# Designing a Minibinder against a Helix-Turn-Helix Transcriptional Regulator

The target is a helix-turn-helix transcriptional regulator from Bacillaceae, and the binder is a 93-residue minibinder.

Target sequence: MIIKAKLNEFTSTRIKKGFSQRGLGRAANLSGALINQIESNDRNPSPESAKKICDVLQVNFDDIFFTESVCKSEQEKQII

Starting binder sequence: EEEEEEEEEEEEMDIVEDFASLFRIFRNEFAKRYGIKNLTVDEFLKYFINDEELVKLIMGTDDKAFLKRNKRRAEKLLKNPRVLKLLEKAISQ

The two are predicted to dock like this:
Amino acid sequence: MIIKAKLNEFTSTRIKKGFSQRGLGRAANLSGALINQIESNDRNPSPESAKKICDVLQVNFDDIFFTESVCKSEQEKQII
Amino acid sequence: EEEEEEEEEEEEMDIVEDFASLFRIFRNEFAKRYGIKNLTVDEFLKYFINDEELVKLIMGTDDKAFLKRNKRRAEKLLKNPRVLKLLEKAISQ
């Protein structure tokens, strides 16, 4: 299971609430680099990080994140 | 009381970070929706100024505070070549 940001909703909500990427990181006790990477679709947040972000922004998980299932056959193919 | 140029610089970098994220969203959506691959930063910023309905559509929001704030920021970016260059650099990474 992989957590991904709904990029439009994530970025618009952060900006609307008045947070910089660094400011959101500070408020959620996460690095600003992580926030940047989430918005660049370069990193998938952990469940803990996603929860912290939702709490700070005062939104539900499904407002700014979604989950993708990891196929078992794909996991087996990555046994290198 | 306020003599902190660093706060003004932080605001500029906040604008740069925000618009780099927004540009990537617009670029992806333009490619997916319209098949357009050559969206320029200049055109992108002008949409925030001149085409509020497109911004609403792409971002999936009708929040007036978001739209008004970022229209002003886009205008500021077009007037400040130094900050615009920072945005172009941020997008290129």
């Amino acid at each position: 299971m992989i957590i991904k940001a709904k990029l439009n909703e994530f970025t618009s909500t952060r900006i609307k609430k008045g947070f910089s990427q660094r400011g959101l990181g500070r408020a959620a006790n996460l690095s600003g680099a992580l926030i940047n990477q989430i918005e660049s679709n370069d990193r998938n947040p952990s469940p803990e990080s996603a929860k912290k972000i939702c709490d700070v922004l005062q939104v539900n998980f499904d407002d700014i994140f979604f989950t993708e299932s990891v196929c078992k056959s794909e996991q087996e193919k990555q046994i290198i | 009381e306020e003599e902190e140029e660093e706060e003004e610089e932080e605001e500029e970098m906040d604008i740069v970070e925000d618009f780099a994220s927004l540009f990537r969203i617009f670029r992806n959506e333009f490619a997916k929706r319209y098949g357009i691959k050559n969206l320029t930063v200049d055109e992108f910023l002008k949409y925030f100024i001149n085409d509020e309905e497109l911004v609403k559509l792409i971002m999936g929001t009708d929040d007036k505070a978001f739209l008004k704030r970022n229209k002003r920021r886009a205008e500021k970016l077009l007037k400040n070549p130094r900050v615009l260059k920072l945005l172009e650099k941020a997008i290129s990474q």

Every structure here is modelled, and every verdict on binding is a prediction computed from the modelled interface, not a measurement.

## Helix 1 at Arg14, and helix 3 at Asn8

Step 1 is Asp18→Glu, made in the starting sequence, which serves as the first working design. What happens to predicted binding with this mutation is that it goes down, and by a large margin. Asp18, on helix 1 of the binder, forms a salt bridge with the target's Arg14 and packs against its Ile15. With Glu18 the model finds no pose it can trust. Glutamate keeps the negative charge but is one carbon longer, so the extra length probably does not suit this spot. The working design stays as it is.

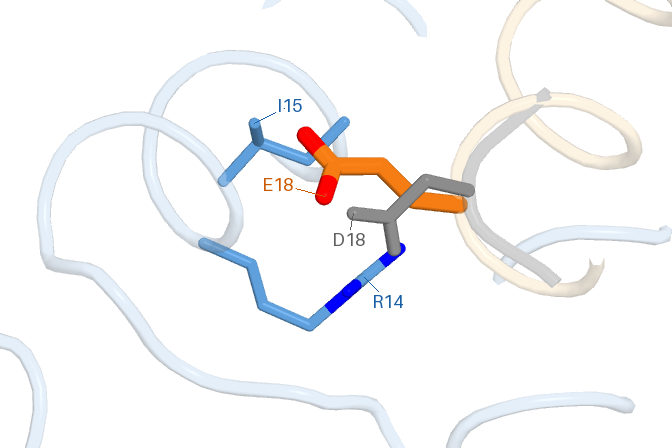
Asp18→Glu laid onto the earlier design's pose, with the old side chain in gray, the new one in orange, and the target's Arg14 and Ile15 in blue. Here and below, any dashes link polar atoms that lie close in one sampled model; the text counts only contacts that most of the models share.

Step 2 is Ile58→Val, on the binder's helix 3. It seems that this variant binds the target about as strongly as the working design, as far as the prediction can tell. The backbone of residue 58 hydrogen-bonds to the target's Asn8, and it still does so with valine in place. That is reasonable, since trimming a side chain need not disturb a backbone contact. Elsewhere, the hydrogen bond from the binder's Arg24 to the target's Ser40 disappears at little predicted cost. The mutation is not carried forward.

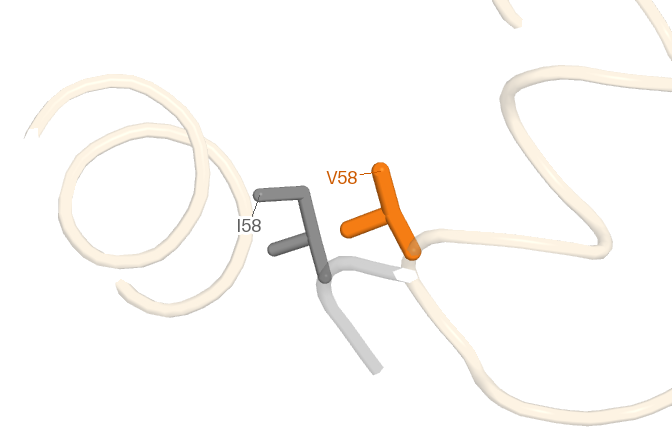
Ile58→Val on the binder's helix 3, with no target residue close enough to be drawn.

Step 3 pairs Asp18→Asn with Met59→Phe. Against the working design, the pair likely loses on binding, and heavily. Asp18 still holds its salt bridge to the target's Arg14, while Met59, on helix 3, packs on the target's Asn8 and Ser12. No reliable pose emerges for either replacement. Asparagine is close to aspartate in size but carries no charge, so it probably cannot replace the salt bridge. The pair does not show what Phe59 does by itself. Neither mutation is kept.

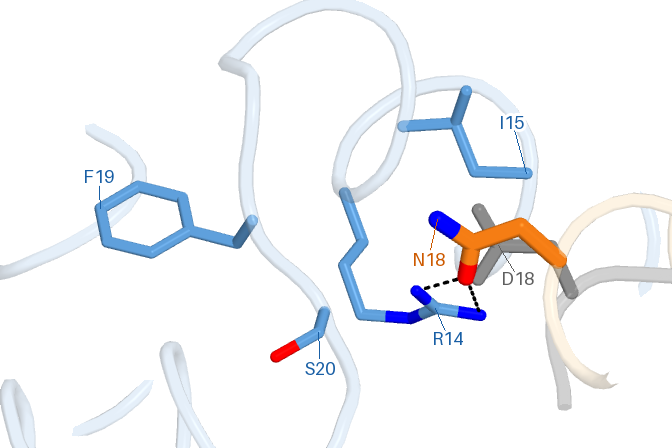
Asp18→Asn, shown with the target's Arg14, Ile15, Phe19 and Ser20.

Step 4 combines Glu17→Leu on helix 1 with Met59→Glu on helix 3. If both go ahead, the working design is expected to remain by far the better binder of the target. Glu17 packs on the target's Gln21, and Met59 again covers Asn8 and Ser12. The variant has no dependable pose, so its new contacts are unknown. One plausible cause is the charge that Glu59 brings to a place where a nonpolar side chain was packing, but Leu17 could also be at fault. The working design is unchanged.

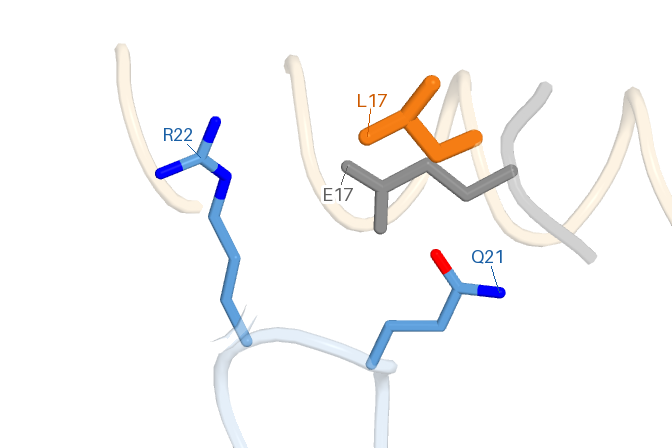
Glu17→Leu, shown with the target's Gln21 and Arg22.

## Position 17 and its surroundings

Step 5 is Glu17→Tyr. What happens to predicted binding with this mutation is that it goes up. Glu17 packs on the target's Gln21; Tyr17 instead hydrogen-bonds to the target's Glu39. Losing a negative charge near the acidic Glu39 probably helps. The whole pose also shifts: Met59 and Thr61 now pack on the target's Lys16, and the backbone of Met59 hydrogen-bonds to it. In exchange, Asp14 loses its packing on Ser20, and Ser21 its hydrogen bonds to Gln21 and Glu39. Tyr17 joins the working design.

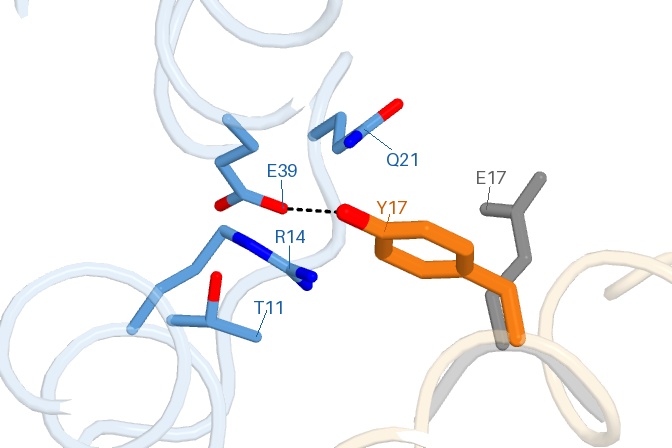
Glu17→Tyr, with the old binder laid onto the new pose, near the target's Thr11, Arg14, Gln21 and Glu39.

Step 6 makes four mutations at once: Glu7→Leu, Asp18→Glu, Ser21→Tyr and Thr61→Glu. It seems that this variant binds the target far less strongly than the working design, according to the prediction. Glu7 has no steady contact with the target, and Ser21 only grazes Thr11. Asp18 holds Arg14 and Ile15, and Thr61, in a loop, packs on Lys16. The model settles on no pose for the variant. Asp18→Glu was already predicted to be very costly alone, so it may account for much of this drop, though the other three are not cleared. All four are dropped.

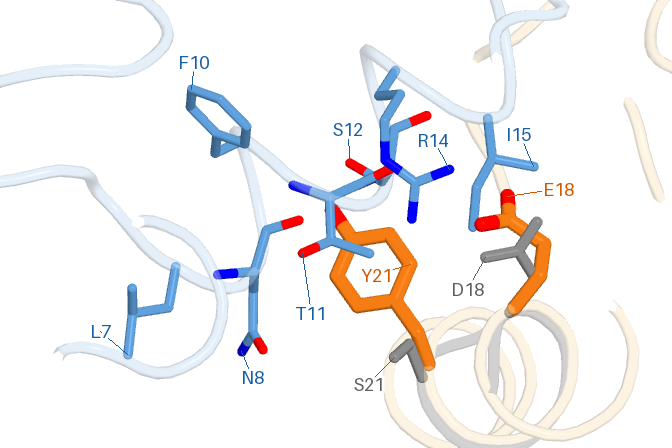
Ser21→Tyr and Asp18→Glu laid onto the earlier design's pose, near target residues including Thr11, Arg14 and Ile15.

Step 7 joins Tyr17→Glu to Ile25→Leu, both on helix 1. Against the working design, this pair likely loses on binding by a wide margin. Tyr17 hydrogen-bonds to the target's Glu39, and Ile25 packs on its Asn8 and Ser12. The modelled pose cannot be relied on once both change. Returning glutamate to position 17 puts like charges near each other again, a probable penalty. Leu25 is a gentler change, but its own effect is hidden here. The working design keeps Tyr17 and Ile25.

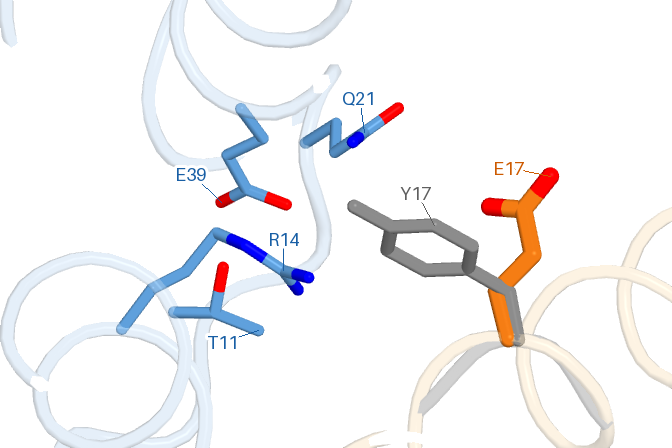
Tyr17→Glu laid onto the earlier design's pose, near the target's Thr11, Arg14, Gln21 and Glu39.

Step 8 brings together Leu22→Met on helix 1 and Phe66→Glu on helix 4. If the two go ahead, the working design is predicted to be much the better binder of the target. Leu22 packs on the target's Ile15, and Phe66 packs on both Ile15 and Lys16. Neither new side chain has a trustworthy placement. Glu66 might attract Lys16, but it gives up a large nonpolar ring beside Ile15, which probably costs more. Met22 is not tested separately. Both mutations are set aside.

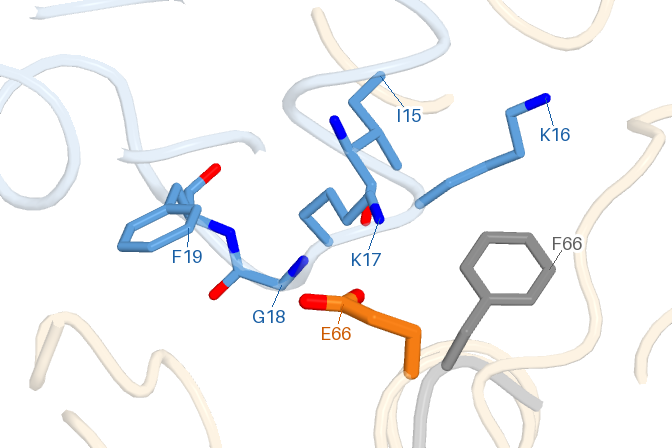
Phe66→Glu laid onto the earlier design's pose, near target residues including Ile15 and Lys16.

Step 9 applies Glu7→Arg, Glu8→Ala, Tyr17→Lys and Asp63→Gln together. What happens to predicted binding with this set is that it goes down sharply. Glu7 and Glu8 have no steady target contacts, and Asp63, in a loop, touches Lys16 only lightly. Tyr17 is the one with a clear partner, Glu39. Again no confident arrangement is found. Lys17 has a charge opposite to that of Glu39 but lacks tyrosine's aromatic ring, and losing the ring may matter more. With four changes at once, that stays tentative. The working design stands.

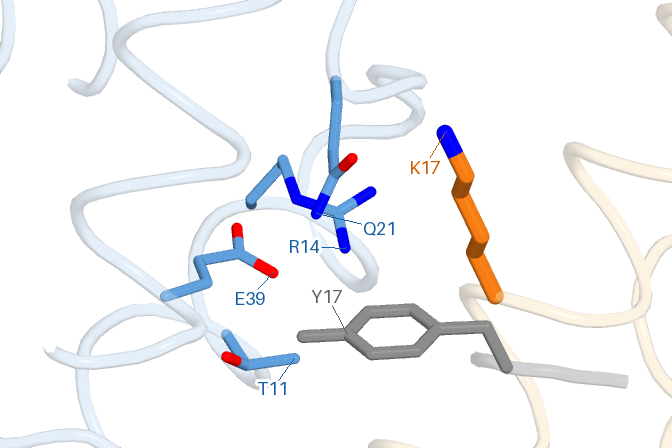
Tyr17→Lys, shown with the target's Thr11, Arg14, Gln21 and Glu39.

## The Lys16 loop and the Ile15 surface

Step 10 couples Thr61→Val with Asn70→Lys. It seems that this variant binds the target far less strongly than the working design, by prediction. Thr61 packs on the target's Lys16, while Asn70, on helix 4, makes slight contact with Ile15. The variant's pose is too uncertain to read. Lys70 would set a positive charge near a nonpolar residue, a likely drawback, but Val61 cannot be ruled out as the cause. Neither is carried forward.

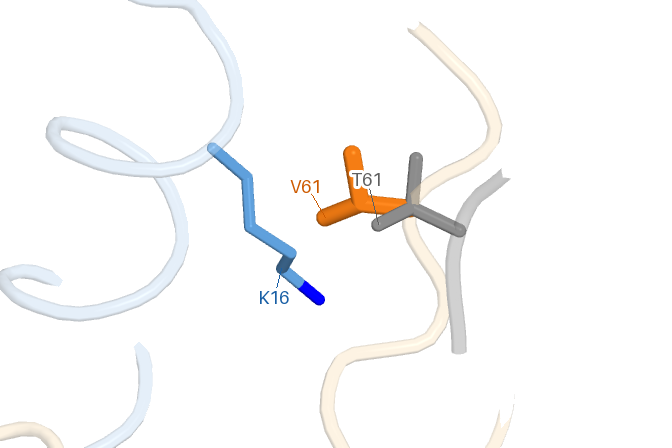
Thr61→Val laid onto the earlier design's pose, beside the target's Lys16.

Step 11 is Phe26→His on helix 1. Against the working design, this mutation likely wins on binding. Phe26 has no steady contact with the target, and His26 adds only a faint touch on Ser12. So small a change in contacts does not explain the predicted gain. His26 enters the working design.

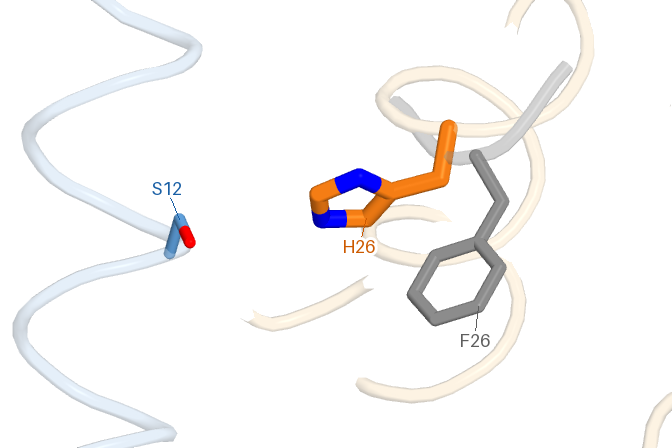
Phe26→His, shown with the target's Ser12.

Step 12 is Leu22→Lys. If it goes ahead, the working design is expected to be the better binder of the target by a large margin. Leu22 packs on the target's Ile15, a contact between two nonpolar side chains. With lysine the model has no pose it can stand behind. A charged group is probably a poor partner for Ile15, and here no other mutation shares the blame. Leu22 stays.

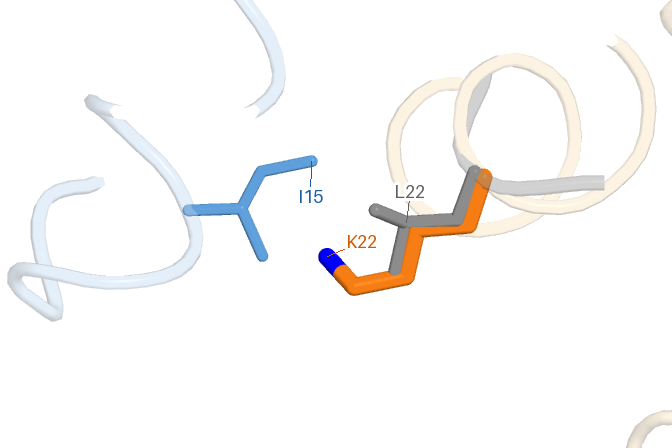
Leu22→Lys laid onto the earlier design's pose, beside the target's Ile15.

## Helices 1, 3 and 4 around Ile15

Step 13 combines Ser21→Val, Met59→Phe and Asn70→Met. What happens to predicted binding with the three together is that it goes up. Ser21 only brushes Thr11, whereas Val21 packs on Thr11 and Glu39. Phe59 keeps the backbone hydrogen bond to Lys16 and adds packing on Ser12, Ile15 and Lys16. Met70 packs on Ile15, where Asn70 made slight contact. The added nonpolar surface probably helps, but no single mutation can claim the credit. The pose shifts too: Asp14 packs on Ser20 again, Ile25 gains Leu7, His26 hydrogen-bonds to Asn8, and Tyr17 loses its hydrogen bond to Glu39. All three mutations are carried forward.

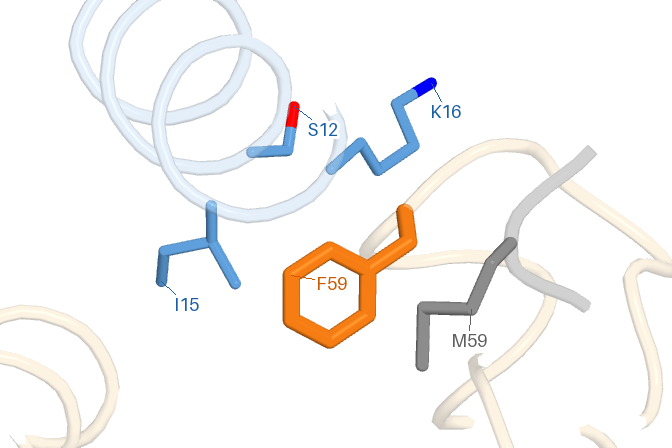
Met59→Phe, shown with the target's Ser12, Ile15 and Lys16.

Step 14 pairs Glu10→Met with Ile25→Leu, both on helix 1. It seems that this variant binds the target more strongly than the working design, again by prediction. Glu10 forms a salt bridge with the target's Arg22, and Met10 has no steady contact. Ile25 packs on Leu7, Asn8 and Thr11; Leu25 keeps Leu7 and Thr11. His26 also loses its hydrogen bond to Asn8. On paper the contacts shrink, so they do not explain the gain. Both mutations join the working design.

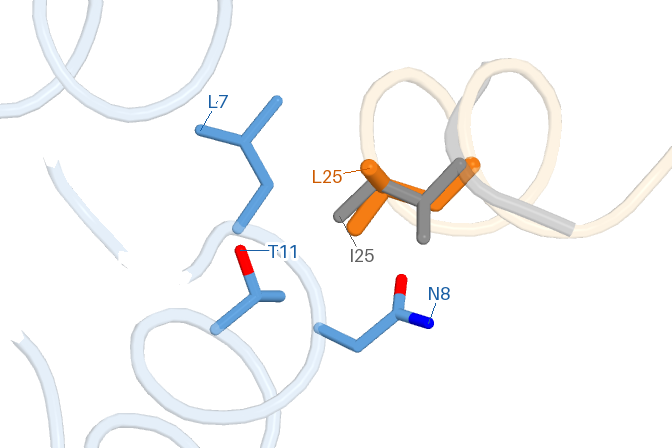
Ile25→Leu, shown with the target's Leu7, Asn8 and Thr11.

Step 15 changes four contact positions: Leu22→Tyr, Phe59→Thr, Thr61→Tyr and Phe66→Trp. Against the working design, the set likely loses on binding, and by a lot. Leu22, Phe59 and Phe66 all pack on Ile15, and Phe59, Thr61 and Phe66 all pack on Lys16. No pose holds up for the variant. Thr59 is smaller and more polar than phenylalanine, so it probably covers Ile15 less well, but the four effects cannot be separated. The working design is unchanged.

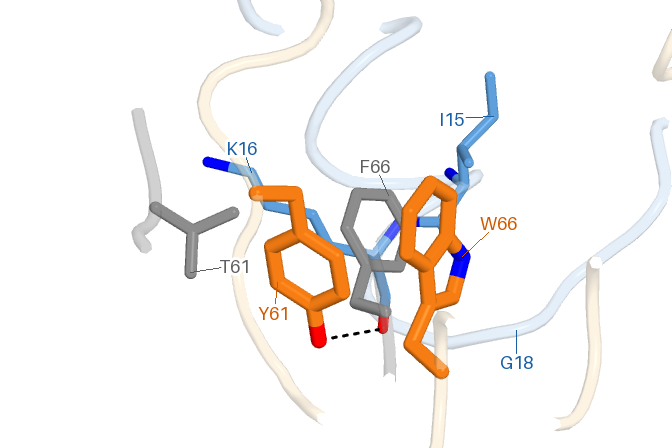
Phe66→Trp and Thr61→Tyr, shown with the target's Ile15, Lys16 and Gly18.

Step 16 joins Phe59→Ile to Phe66→Glu. If they go ahead, the working design is predicted to remain far the better binder of the target. Both phenylalanines pack on Ile15 and Lys16, and Phe59 also reaches Ser12. The model offers no firm pose for the pair. Two aromatic rings are lost and a charge appears near Ile15, which is probably unfavorable, though the share due to Ile59 is unknown. Both phenylalanines remain.

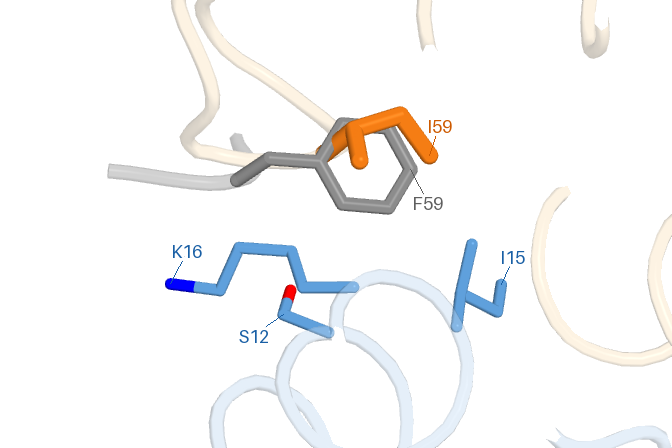
Phe59→Ile, shown with the target's Ser12, Ile15 and Lys16.

## Helix 1 from Glu39 to Arg22

Step 17 is Val21→His. What happens to predicted binding with this mutation is that it goes down, by a large margin. Val21 packs on the target's Thr11 and Glu39. His21 hydrogen-bonds to Gln21 and Asn36 and packs on Glu39 and Ser40, while Leu25 gains packing on Asn8. The list of contacts grows, yet the prediction falls. The loss of small, nonpolar packing on Thr11 may contribute, but the contacts do not fully account for the result. Val21 is retained.

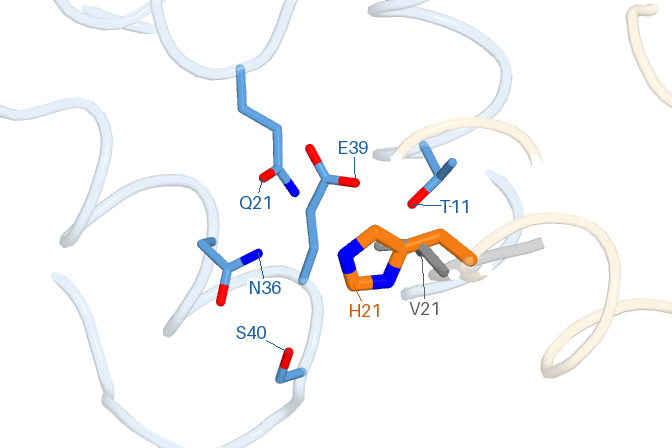
Val21→His, shown with the target's Thr11, Gln21, Asn36, Glu39 and Ser40.

Step 18 pairs Tyr17→Phe with Arg24→Lys. It seems that this variant binds the target about as strongly as the working design, so far as the model can tell. Tyr17 now only skims Gln21, and Phe17 does much the same, with a light touch on Asn36. Arg24 hydrogen-bonds to Ser40, and Lys24 has no steady contact. Phenylalanine keeps the aromatic ring without the hydroxyl, which suggests that the hydroxyl matters little in this pose. The working design keeps Tyr17 and Arg24.

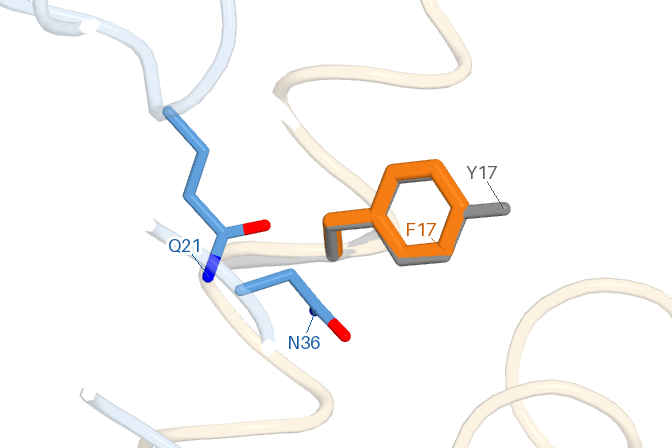
Tyr17→Phe, shown with the target's Gln21 and Asn36.

Step 19 brings in Glu1→Ser, Met10→Glu, Glu52→Asp and Lys76→Leu. Against the working design, this set likely wins on binding. Glu10 restores the salt bridge with the target's Arg22, a sensible pairing of opposite charges. Positions 1, 52 and 76 have no steady target contact before or after. The salt bridge is therefore the visible candidate for the gain, but the other three mutations are not excluded. All four are carried forward.

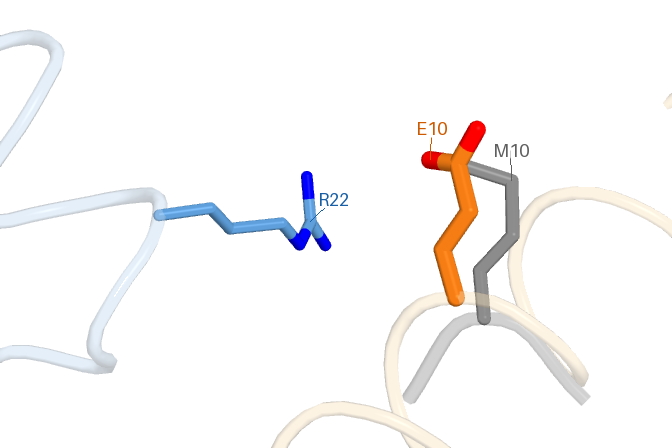
Met10→Glu, shown with the target's Arg22.

## The complete interface

The design from Step 19 is the best overall, and it is predicted to bind far better than the starting sequence.

Final binder sequence: SEEEEEEEEEEEMDIVYDFAVLFRLHRNEFAKRYGIKNLTVDEFLKYFINDDELVKLIFGTDDKAFLKRMKRRAELLLKNPRVLKLLEKAISQ

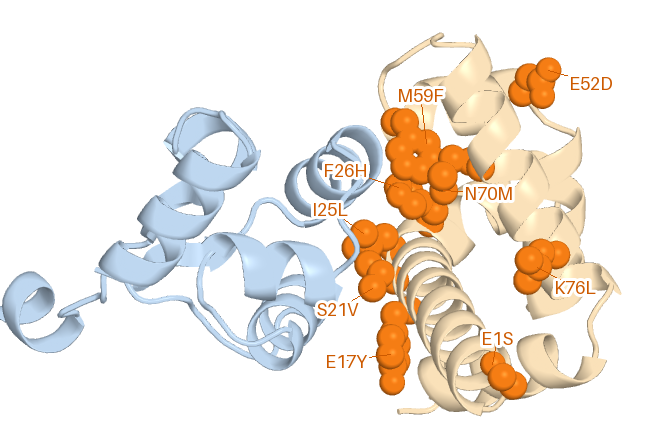
The whole final complex, with the target in pale blue, the binder in pale orange, and the side chains that differ from the start as orange spheres.

## What this target wants from a binder

The predictions favor a nonpolar center on the target's Ile15. Leu22 is the best-supported part of it, since lysine there is predicted to be very costly alone. Phe59, Phe66 and Met70 surround the same residue. Every replacement tried for Phe66 falls far short, but always in company, and Phe59 and Met70 arrive together with Val21. Large nonpolar side chains are the favored choice at these three positions, with that doubt attached.

Around this center, charge needs care. Asp18 suits Arg14, and even glutamate is predicted to be a poor substitute. Asp14 and Glu10 both pair with Arg22 in the final model, although a version with Met10 also gained when Leu25 came with it. At position 17, near Glu39, an aromatic side chain is favored and glutamate is best avoided. Val21 is favored over histidine, which shows that more contacts need not mean stronger predicted binding.

Other positions are less settled. Thr61 packs on Lys16 and no replacement has done well, but none was tried alone. Leu25 appears in one failed pair and one successful pair, so it is acceptable in the right setting. Arg24's hydrogen bond to Ser40 seems dispensable, and the benefit of His26 remains unexplained.